A tryptophan sits at the center of this site, on a strand of the target, a TPM domain-containing protein from Bacteroidota. The starting minibinder pairs its own strand with that one and lays a helix on either side. All complexes here are computer models, so the binding outcomes are predictions rather than measurements.

Target sequence: MLFTKAEEAQIIAAIRQAERGTSGEIRLYVEDFCMKEHPVEQAAELFQLFGMYQTRERNAVLIYLAQLSHHFAIWGDVGIHERVGFQFWEEEKKILKAHFQQDKAAEGLCEAIRLIGDRMRTYFPADDDHNENELPDEIIYG

Starting binder: MSEEQKEEIKLQIKYLKEFLKKINNKGDFDVAEKKEFIEYLKEKNPKVAAAFALSVLWKDPNQ

Modelled complex:
Amino acid sequence: MLFTKAEEAQIIAAIRQAERGTSGEIRLYVEDFCMKEHPVEQAAELFQLFGMYQTRERNAVLIYLAQLSHHFAIWGDVGIHERVGFQFWEEEKKILKAHFQQDKAAEGLCEAIRLIGDRMRTYFPADDDHNENELPDEIIYG
Amino acid sequence: MSEEQKEEIKLQIKYLKEFLKKINNKGDFDVAEKKEFIEYLKEKNPKVAAAFALSVLWKDPNQ
């Protein structure tokens, strides 16, 4: 297990909170080693595999983590990218990299997820009629 | 609709793989490389909208 149970719960709660009030979706995929030549390739293929392109507003975000390879990647769909732009993703990169380098990956993920959620509510507001107890997996382990 | 989105992600991945071989960068993406990828997509198929990608290596691979 790459995260403690407490850290895992913290991340799940952050994803659920970020998805409140928006049609956007956030997923975290975690594995030990990236077997692709480039981590962004794996993130894109997983985004496709999990059907994340199917949101009506093209606003899903996959965060990919290869913890023992020490890589992460983010694939943001066209709808959210068009609204947040390059500078937002640079800030996400800085936050995650700084926290991972300090062995604070869970805290960094929660902060990055919170900021994505804030933008999702700004650009893709929706009534939240999802039942929190009926989940797709917020964290997926490879 | 759903089939169109399904084909779009397939093309995005195809062009991403081609672009990655072209630039020979296995680490962090910078802003210039991200902009170059978007122009590559437009050149290949202007109907394929740009998704966003970033990649970060947070530790020296020599450790």

The tryptophan is the target's W75, touched by binder residues L16, A51 and A53. Beside it, the binder's F52, L54, V56 and W58 form backbone hydrogen bonds with the target's G76, I74, F72 and H70, respectively. Each mutant is made from, and compared with, the working design, which is the best so far. Mutations are always in the binder and are carried forward only if predicted binding improves.

## Mutant 1: K34H and A49P

With K34H and A49P, predicted binding is much stronger. In the second helix, K34 forms a salt bridge with the target's E90 but also lies near its positive K93. Histidine gives up both while still packing on the target's F86, and the binder's D30 now pairs with K93. P49 rests on the target's V78, as alanine does, and may stiffen the loop before the strand. Charge relief and rigidity are both plausible causes, and both mutations enter the working design.

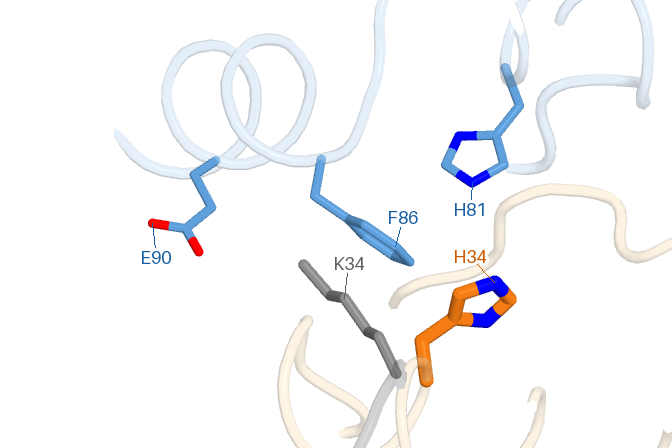
K34H is shown near the target's H81, F86 and E90, with the old side chain gray, the new one orange and target residues blue. Dashes in these pictures mark polar contacts in a single prediction; some don't hold up in repeat predictions, and the text doesn't count them.

## Mutant 2: M1N and L57Q

M1N and L57Q make a better predicted binder. Neither residue at position 1 touches the target consistently. On the strand, leucine packs on the target's H70 and H71, whereas glutamine keeps only H71 and may suit these polar neighbors better. The binder's S55 also gains a hydrogen bond to the backbone of the target's V40. Both mutations are carried forward, though their shares cannot be separated.

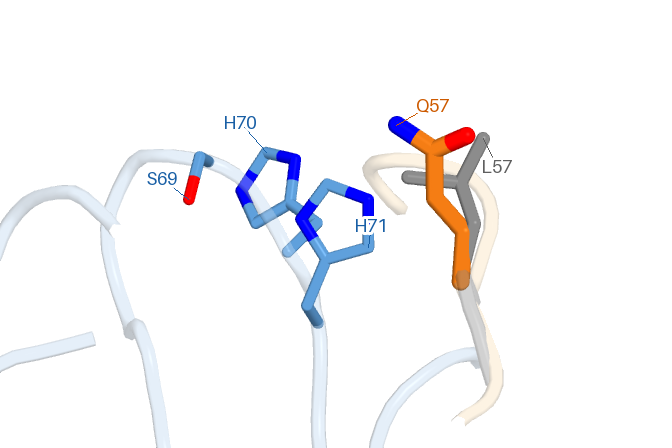
L57Q is shown with the target's S69, H70 and H71.

## Mutant 3: S2T and K59R

The pair S2T and K59R is predicted to be neutral. T2, at the start of the first helix, only grazes the target's Q54. Just past the strand, arginine brushes the target's Q101 as lightly as lysine does. The working design stands.

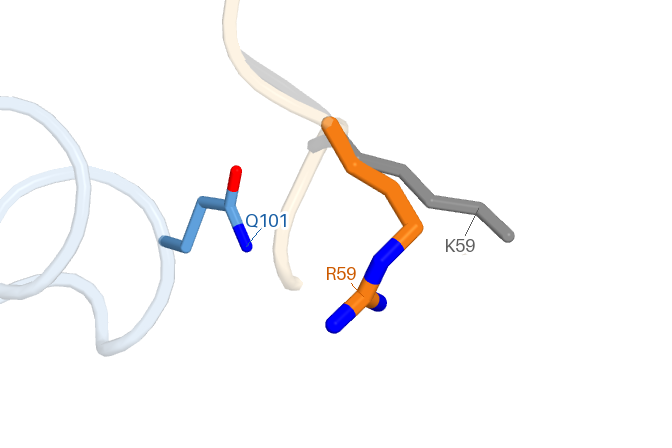
K59R is shown beside the target's Q101.

## Mutant 4: N45D and K59R

Combining N45D with K59R leaves computed binding about the same. Loop position 45 has no lasting target contact with either side chain. R59 now makes a hydrogen bond involving backbone with the target's Q101, while the binder's L54 loses its packing on the target's I74, for no net gain.

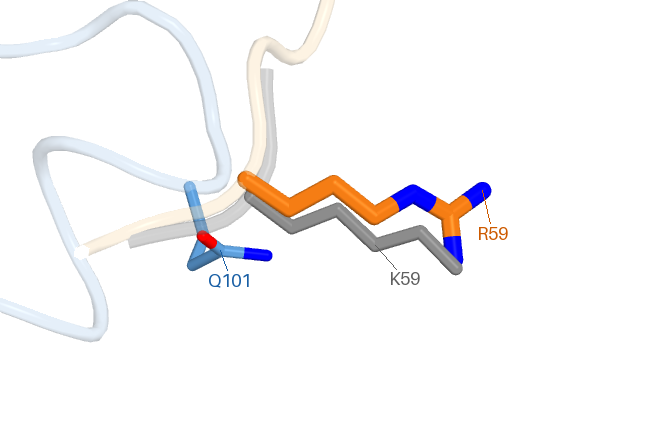
K59R is drawn with Q101 of the target.

## Mutant 5: K26R and A50S

K26R and A50S have little effect on predicted binding. K26 skims the target's E37, and arginine finds no regular partner. Serine, like alanine, hardly reaches the target's V78 and H81. These loop side chains seem too peripheral for conservative changes to matter.

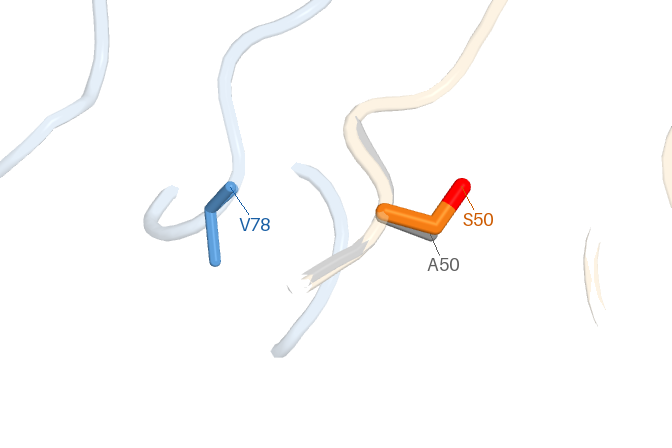
A50S is shown next to the target's V78.

## Mutant 6: L20F and F52V

With L20F and F52V, computed binding goes down. F52 lies among the target's I74, H81, F86 and W89; the smaller valine keeps the backbone bond to G76 but loses I74 and F86. In the first helix, F20 retains leucine's contacts with the target's H38 and V40 and extends to E41, which loses its salt bridge to the binder's K17. An underfilled pocket or crowding near E41 could be responsible.

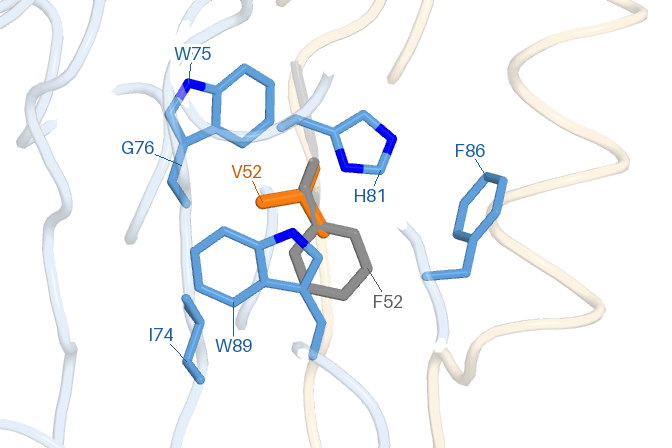
F52V is shown among the target's I74, W75, G76, H81, F86 and W89.

## Mutant 7: Q5Y and A53F

Q5Y together with A53F is predicted to be neutral. In the first helix, position 5 moves from the target's Y53 to its R58. On the strand, F53 adds the target's V40 to alanine's contact with W75, but the binder's L16 leaves W75. The ring seems to replace existing packing more than add to it.

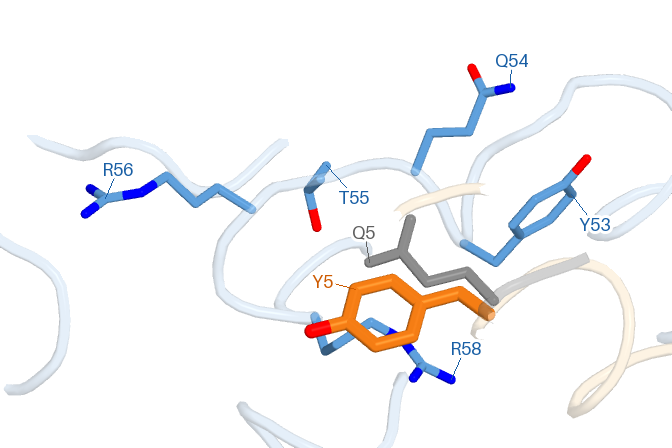
Q5Y is shown with the target's Y53, Q54, T55, R56 and R58.

## Mutant 8: K26Q and A53I

After K26Q and A53I, predicted binding is essentially unchanged. Glutamine drops the faint contact with the target's E37. I53 packs on the target's W75, and once again the binder's L16 loses that ring, suggesting that the two positions compete for one surface.

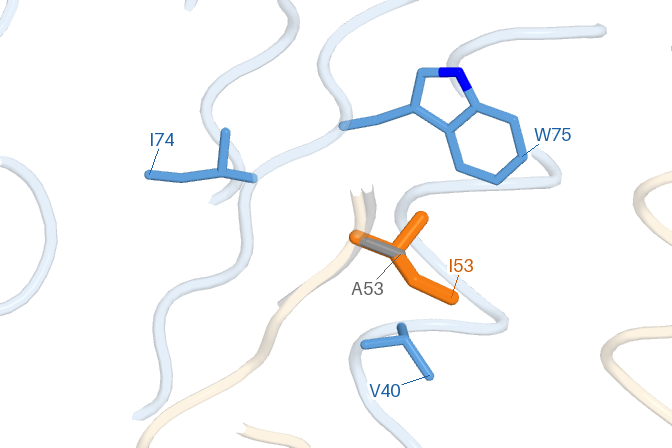
A53I is shown with the target's V40, I74 and W75.

## Mutant 9: Q12L and A51F

Q12L and A51F give a poorer predicted binder. In the first helix, L12 packs on the target's W75, which glutamine only brushes. F51, just before the strand, keeps alanine's contact with W75 but loses the target's D77. The binder's L16 also leaves the target's V40, and its V31 leaves F86. Added bulk around W75 may shift how both helices sit, though either mutation could be the cause.

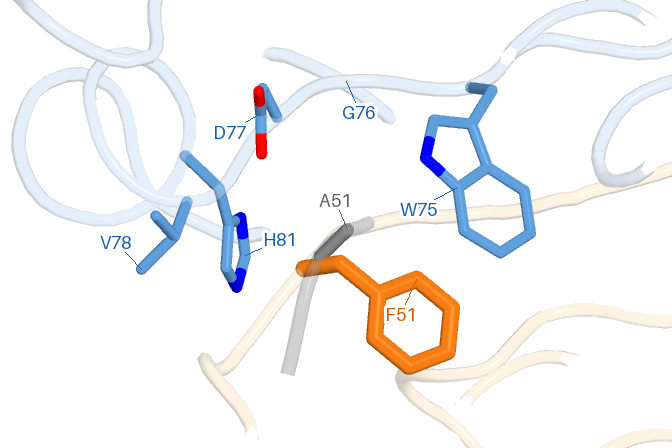
A51F is shown near the target's W75, G76, D77, V78 and H81.

## Mutant 10: K17F and L54F

Predicted binding for K17F with L54F is weaker. From the first helix, K17 forms salt bridges with the target's E41 and E45; phenylalanine touches both but cannot offset their charge. On the strand, F54 keeps leucine's packing on the target's I74 and K93 and adds F72. Placing a hydrophobic ring against acidic side chains is the likelier cost, although it is not tested alone.

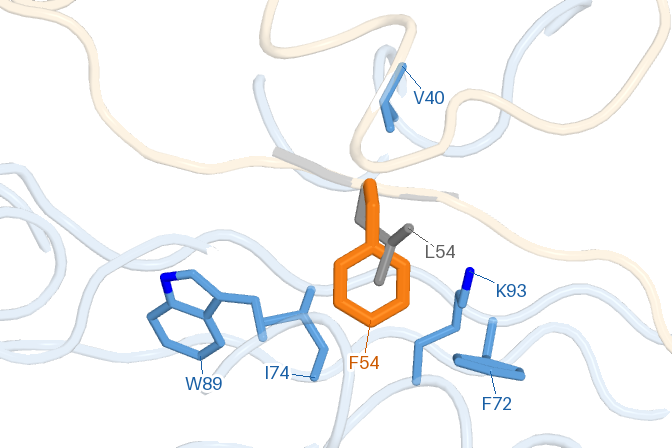
L54F is shown with the target's V40, F72, I74, W89 and K93.

## Mutant 11: Q5T and F52L

Q5T and F52L leave computed binding level. T5 keeps the target's Y53 and adds its R58. L52 loses the target's F86 but, unlike valine, still reaches I74 along with H81 and W89. This pocket apparently does not require an aromatic ring.

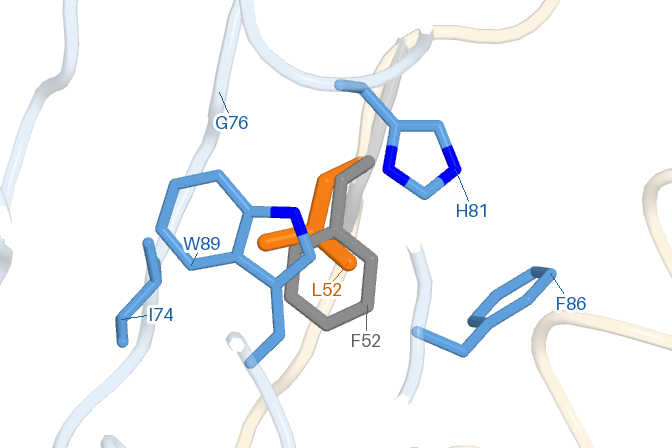
F52L is shown among the target's I74, G76, H81, F86 and W89.

## Mutant 12: S55V and Q57L

Together, S55V and Q57L are predicted to be deleterious. Valine packs on the target's P39, V40 and A73 as serine does, but has no hydroxyl to bond to the V40 backbone. L57 regains the target's H70, while the binder's D60 and P61 lose the target's H70 and Q101, respectively. The result fits a preference for polar residues here, but the serine bond alone is a weak explanation, since neutral mutants 8 and 11 also lack it.

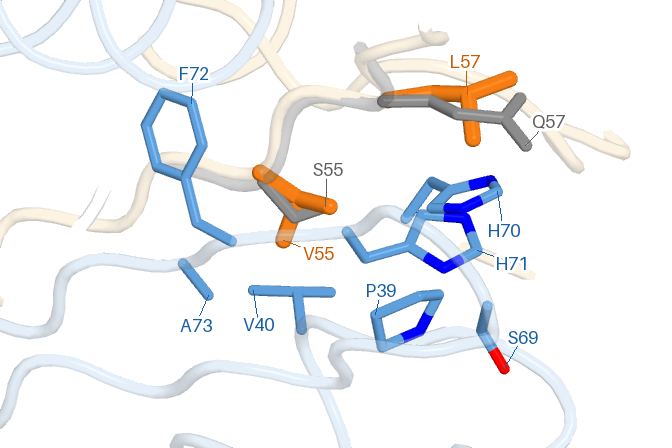
S55V and Q57L are shown with the target's P39, V40, S69, H70, H71, F72 and A73.

## Mutant 13: F52Y and K59R

F52Y with K59R is predicted to bind about as well as the working design. Tyrosine preserves all of phenylalanine's contacts, and its hydroxyl finds no hydrogen-bond partner on the target. R59 again bonds with the target's Q101, with no evident benefit.

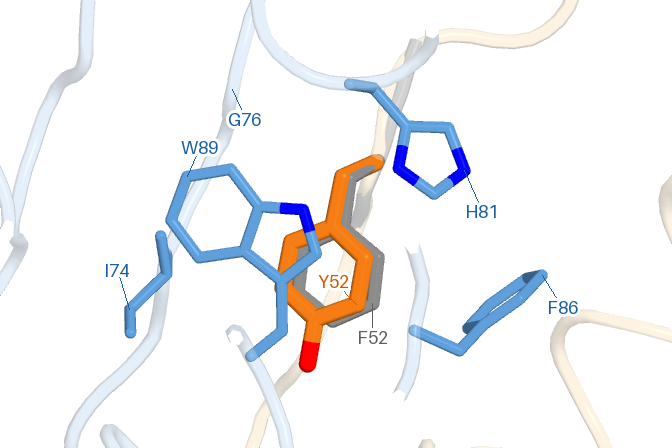
F52Y is shown among the target's I74, G76, H81, F86 and W89.

## Mutant 14: K10A and V56A

The truncations K10A and V56A are predicted to be neutral. Position 10 only skims the target's Q48 before and after. A56 retains the backbone bond to the target's F72 and packs on F72 and K93, but no longer reaches K97. The binder's D28 forms a salt bridge with that lysine, perhaps compensating.

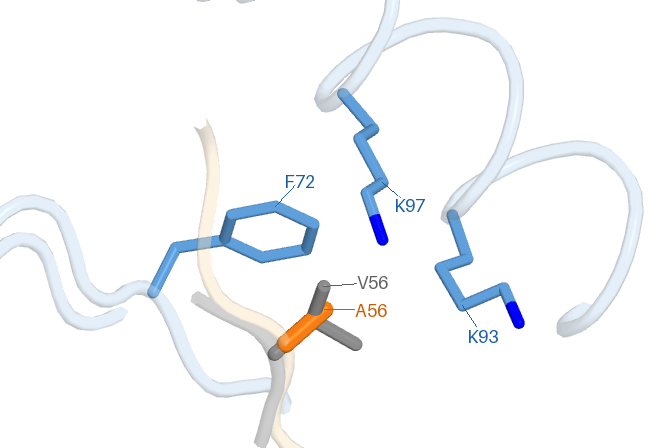
V56A is shown with the target's F72, K93 and K97.

## Mutant 15: F52M and L54P

With F52M and L54P, computed binding falls sharply. M52 keeps the target's H81, F86 and W89 but loses I74. P54 trades the target's K93 for W89, and the binder's D30 also stops packing on K93. Backbone bonding to I74 persists in the model, yet proline has no amide hydrogen to donate and fits poorly within a paired strand. That makes it the main suspect, without clearing methionine.

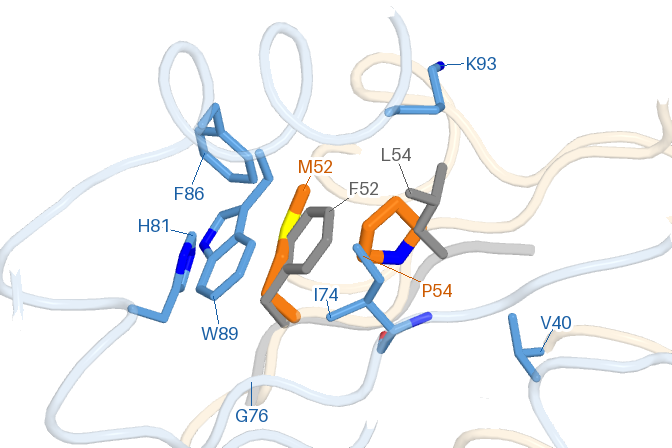
F52M and L54P are shown with the target's V40, I74, G76, H81, F86, W89 and K93.

## Mutant 16: I13M and W58T

I13M and W58T weaken predicted binding. At the end of the strand, W58 spans the target's L65, H70, H71, F72, F100 and Q101. Threonine adds a hydrogen bond to the H70 backbone but loses L65 and Q101. In the first helix, methionine keeps isoleucine's contacts with the target's A44 and E45 but not Q48. Losing the broad indole surface probably matters most, though both mutations shed packing.

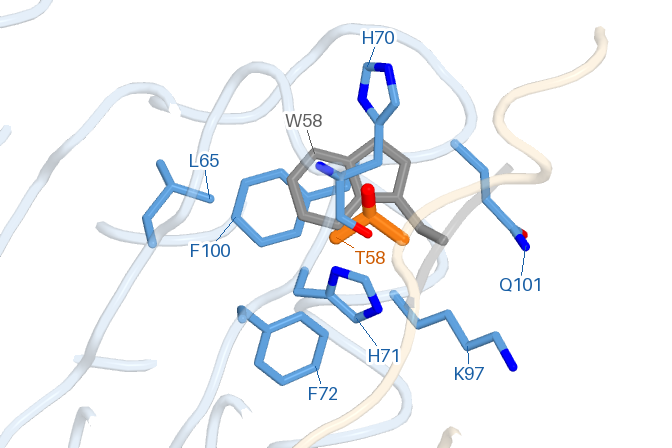
W58T is shown with the target's L65, H70, H71, F72, K97, F100 and Q101.

## Mutant 17: F52T and L54F

For F52T with L54F, predicted binding holds steady. Like valine, threonine loses the target's I74 and F86, but its hydroxyl forms hydrogen bonds with H81 and W89. F54 adds the target's F72 and W89 to leucine's contacts, possibly using room that threonine frees. Its tolerance here points toward K17F as the cost in mutant 10, although the different neighbor leaves doubt.

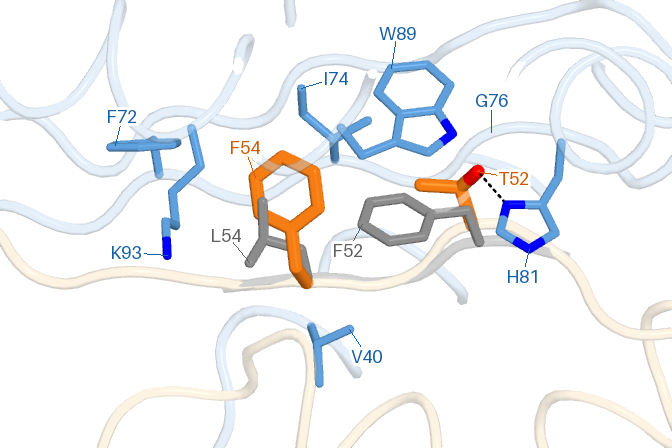
F52T and L54F are shown with the target's V40, F72, I74, G76, H81, W89 and K93.

## Mutant 18: K17T and L54V

K17T and L54V produce no real change in computed binding. Threonine replaces the salt bridges to the target's E41 and E45 with a hydrogen bond to E41, and the binder's K26 pairs with the target's E37. V54 keeps leucine's contacts with the target's I74 and K93. Position 17 may therefore need polarity more than charge.

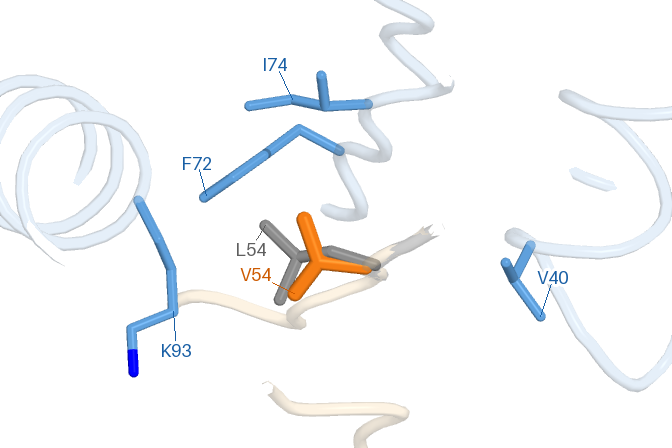
L54V is shown with the target's V40, F72, I74 and K93.

## Mutant 19: I13Y and L20H

The mutant carrying I13Y and L20H is a poorer predicted binder. Y13 gains the target's E41 and a hydrogen bond to E45 but loses Q48. H20 bonds to E41 and gives up leucine's packing on the target's V40. The binder's K17 loses its salt bridges, and its L16 leaves the target's W75. The new polar contacts apparently do not repay the disturbed packing along this helix.

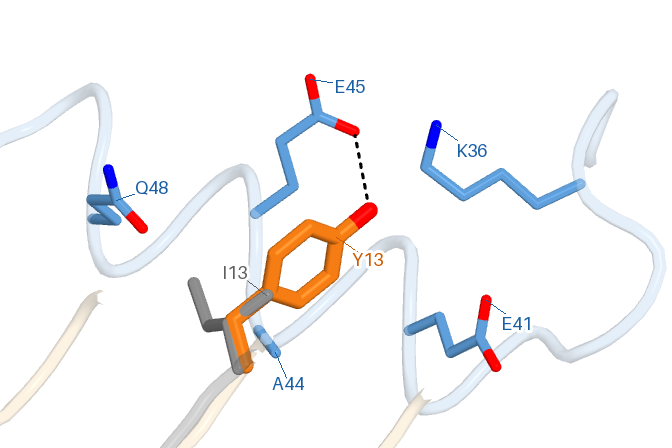
I13Y is shown with the target's K36, E41, A44, E45 and Q48.

## What the target wants

The best design overall is mutant 2, which carries M1N, K34H, A49P and L57Q and is predicted to bind much more strongly than the starting binder.

Final binder: NSEEQKEEIKLQIKYLKEFLKKINNKGDFDVAEHKEFIEYLKEKNPKVPAAFALSVQWKDPNQ

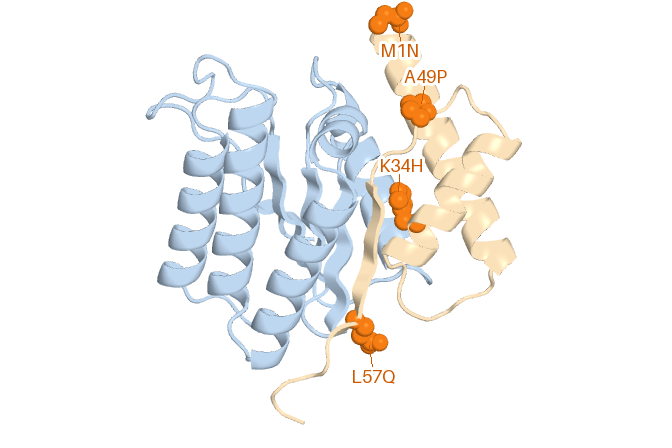
The whole final complex is shown with the target pale blue, the binder pale orange and side chains that differ from the start as orange spheres.

Because mutations come in pairs, preferences at single positions are inferences. The predictions favor an unbroken binder strand paired with the target from H70 to G76. Binder position 52 accepts phenylalanine, tyrosine or leucine against the target's H81 and W89, and threonine when accompanied by F54. Position 54 suits a hydrophobic side chain, and 58 appears to need a broad one such as tryptophan. Positions 53 and 56 tolerate changes in size, while polar S55 and Q57 are favored as a pair.

On the binder's first helix, the predictions favor keeping the aliphatic I13, L16 and L20, with a polar residue at 17 facing the target's E41 and E45. On the other flank, they favor H34 against the target's F86 together with P49 against its V78, a combination that comes with a salt bridge from the binder's D30 to the target's K93.

The changes to avoid, judging from the predictions, are proline within the strand above all, then a small residue at 58, a hydrophobic ring at 17, rings at 13 or 20, and added bulk at 12 and 51 together, where the binder meets the target's W75.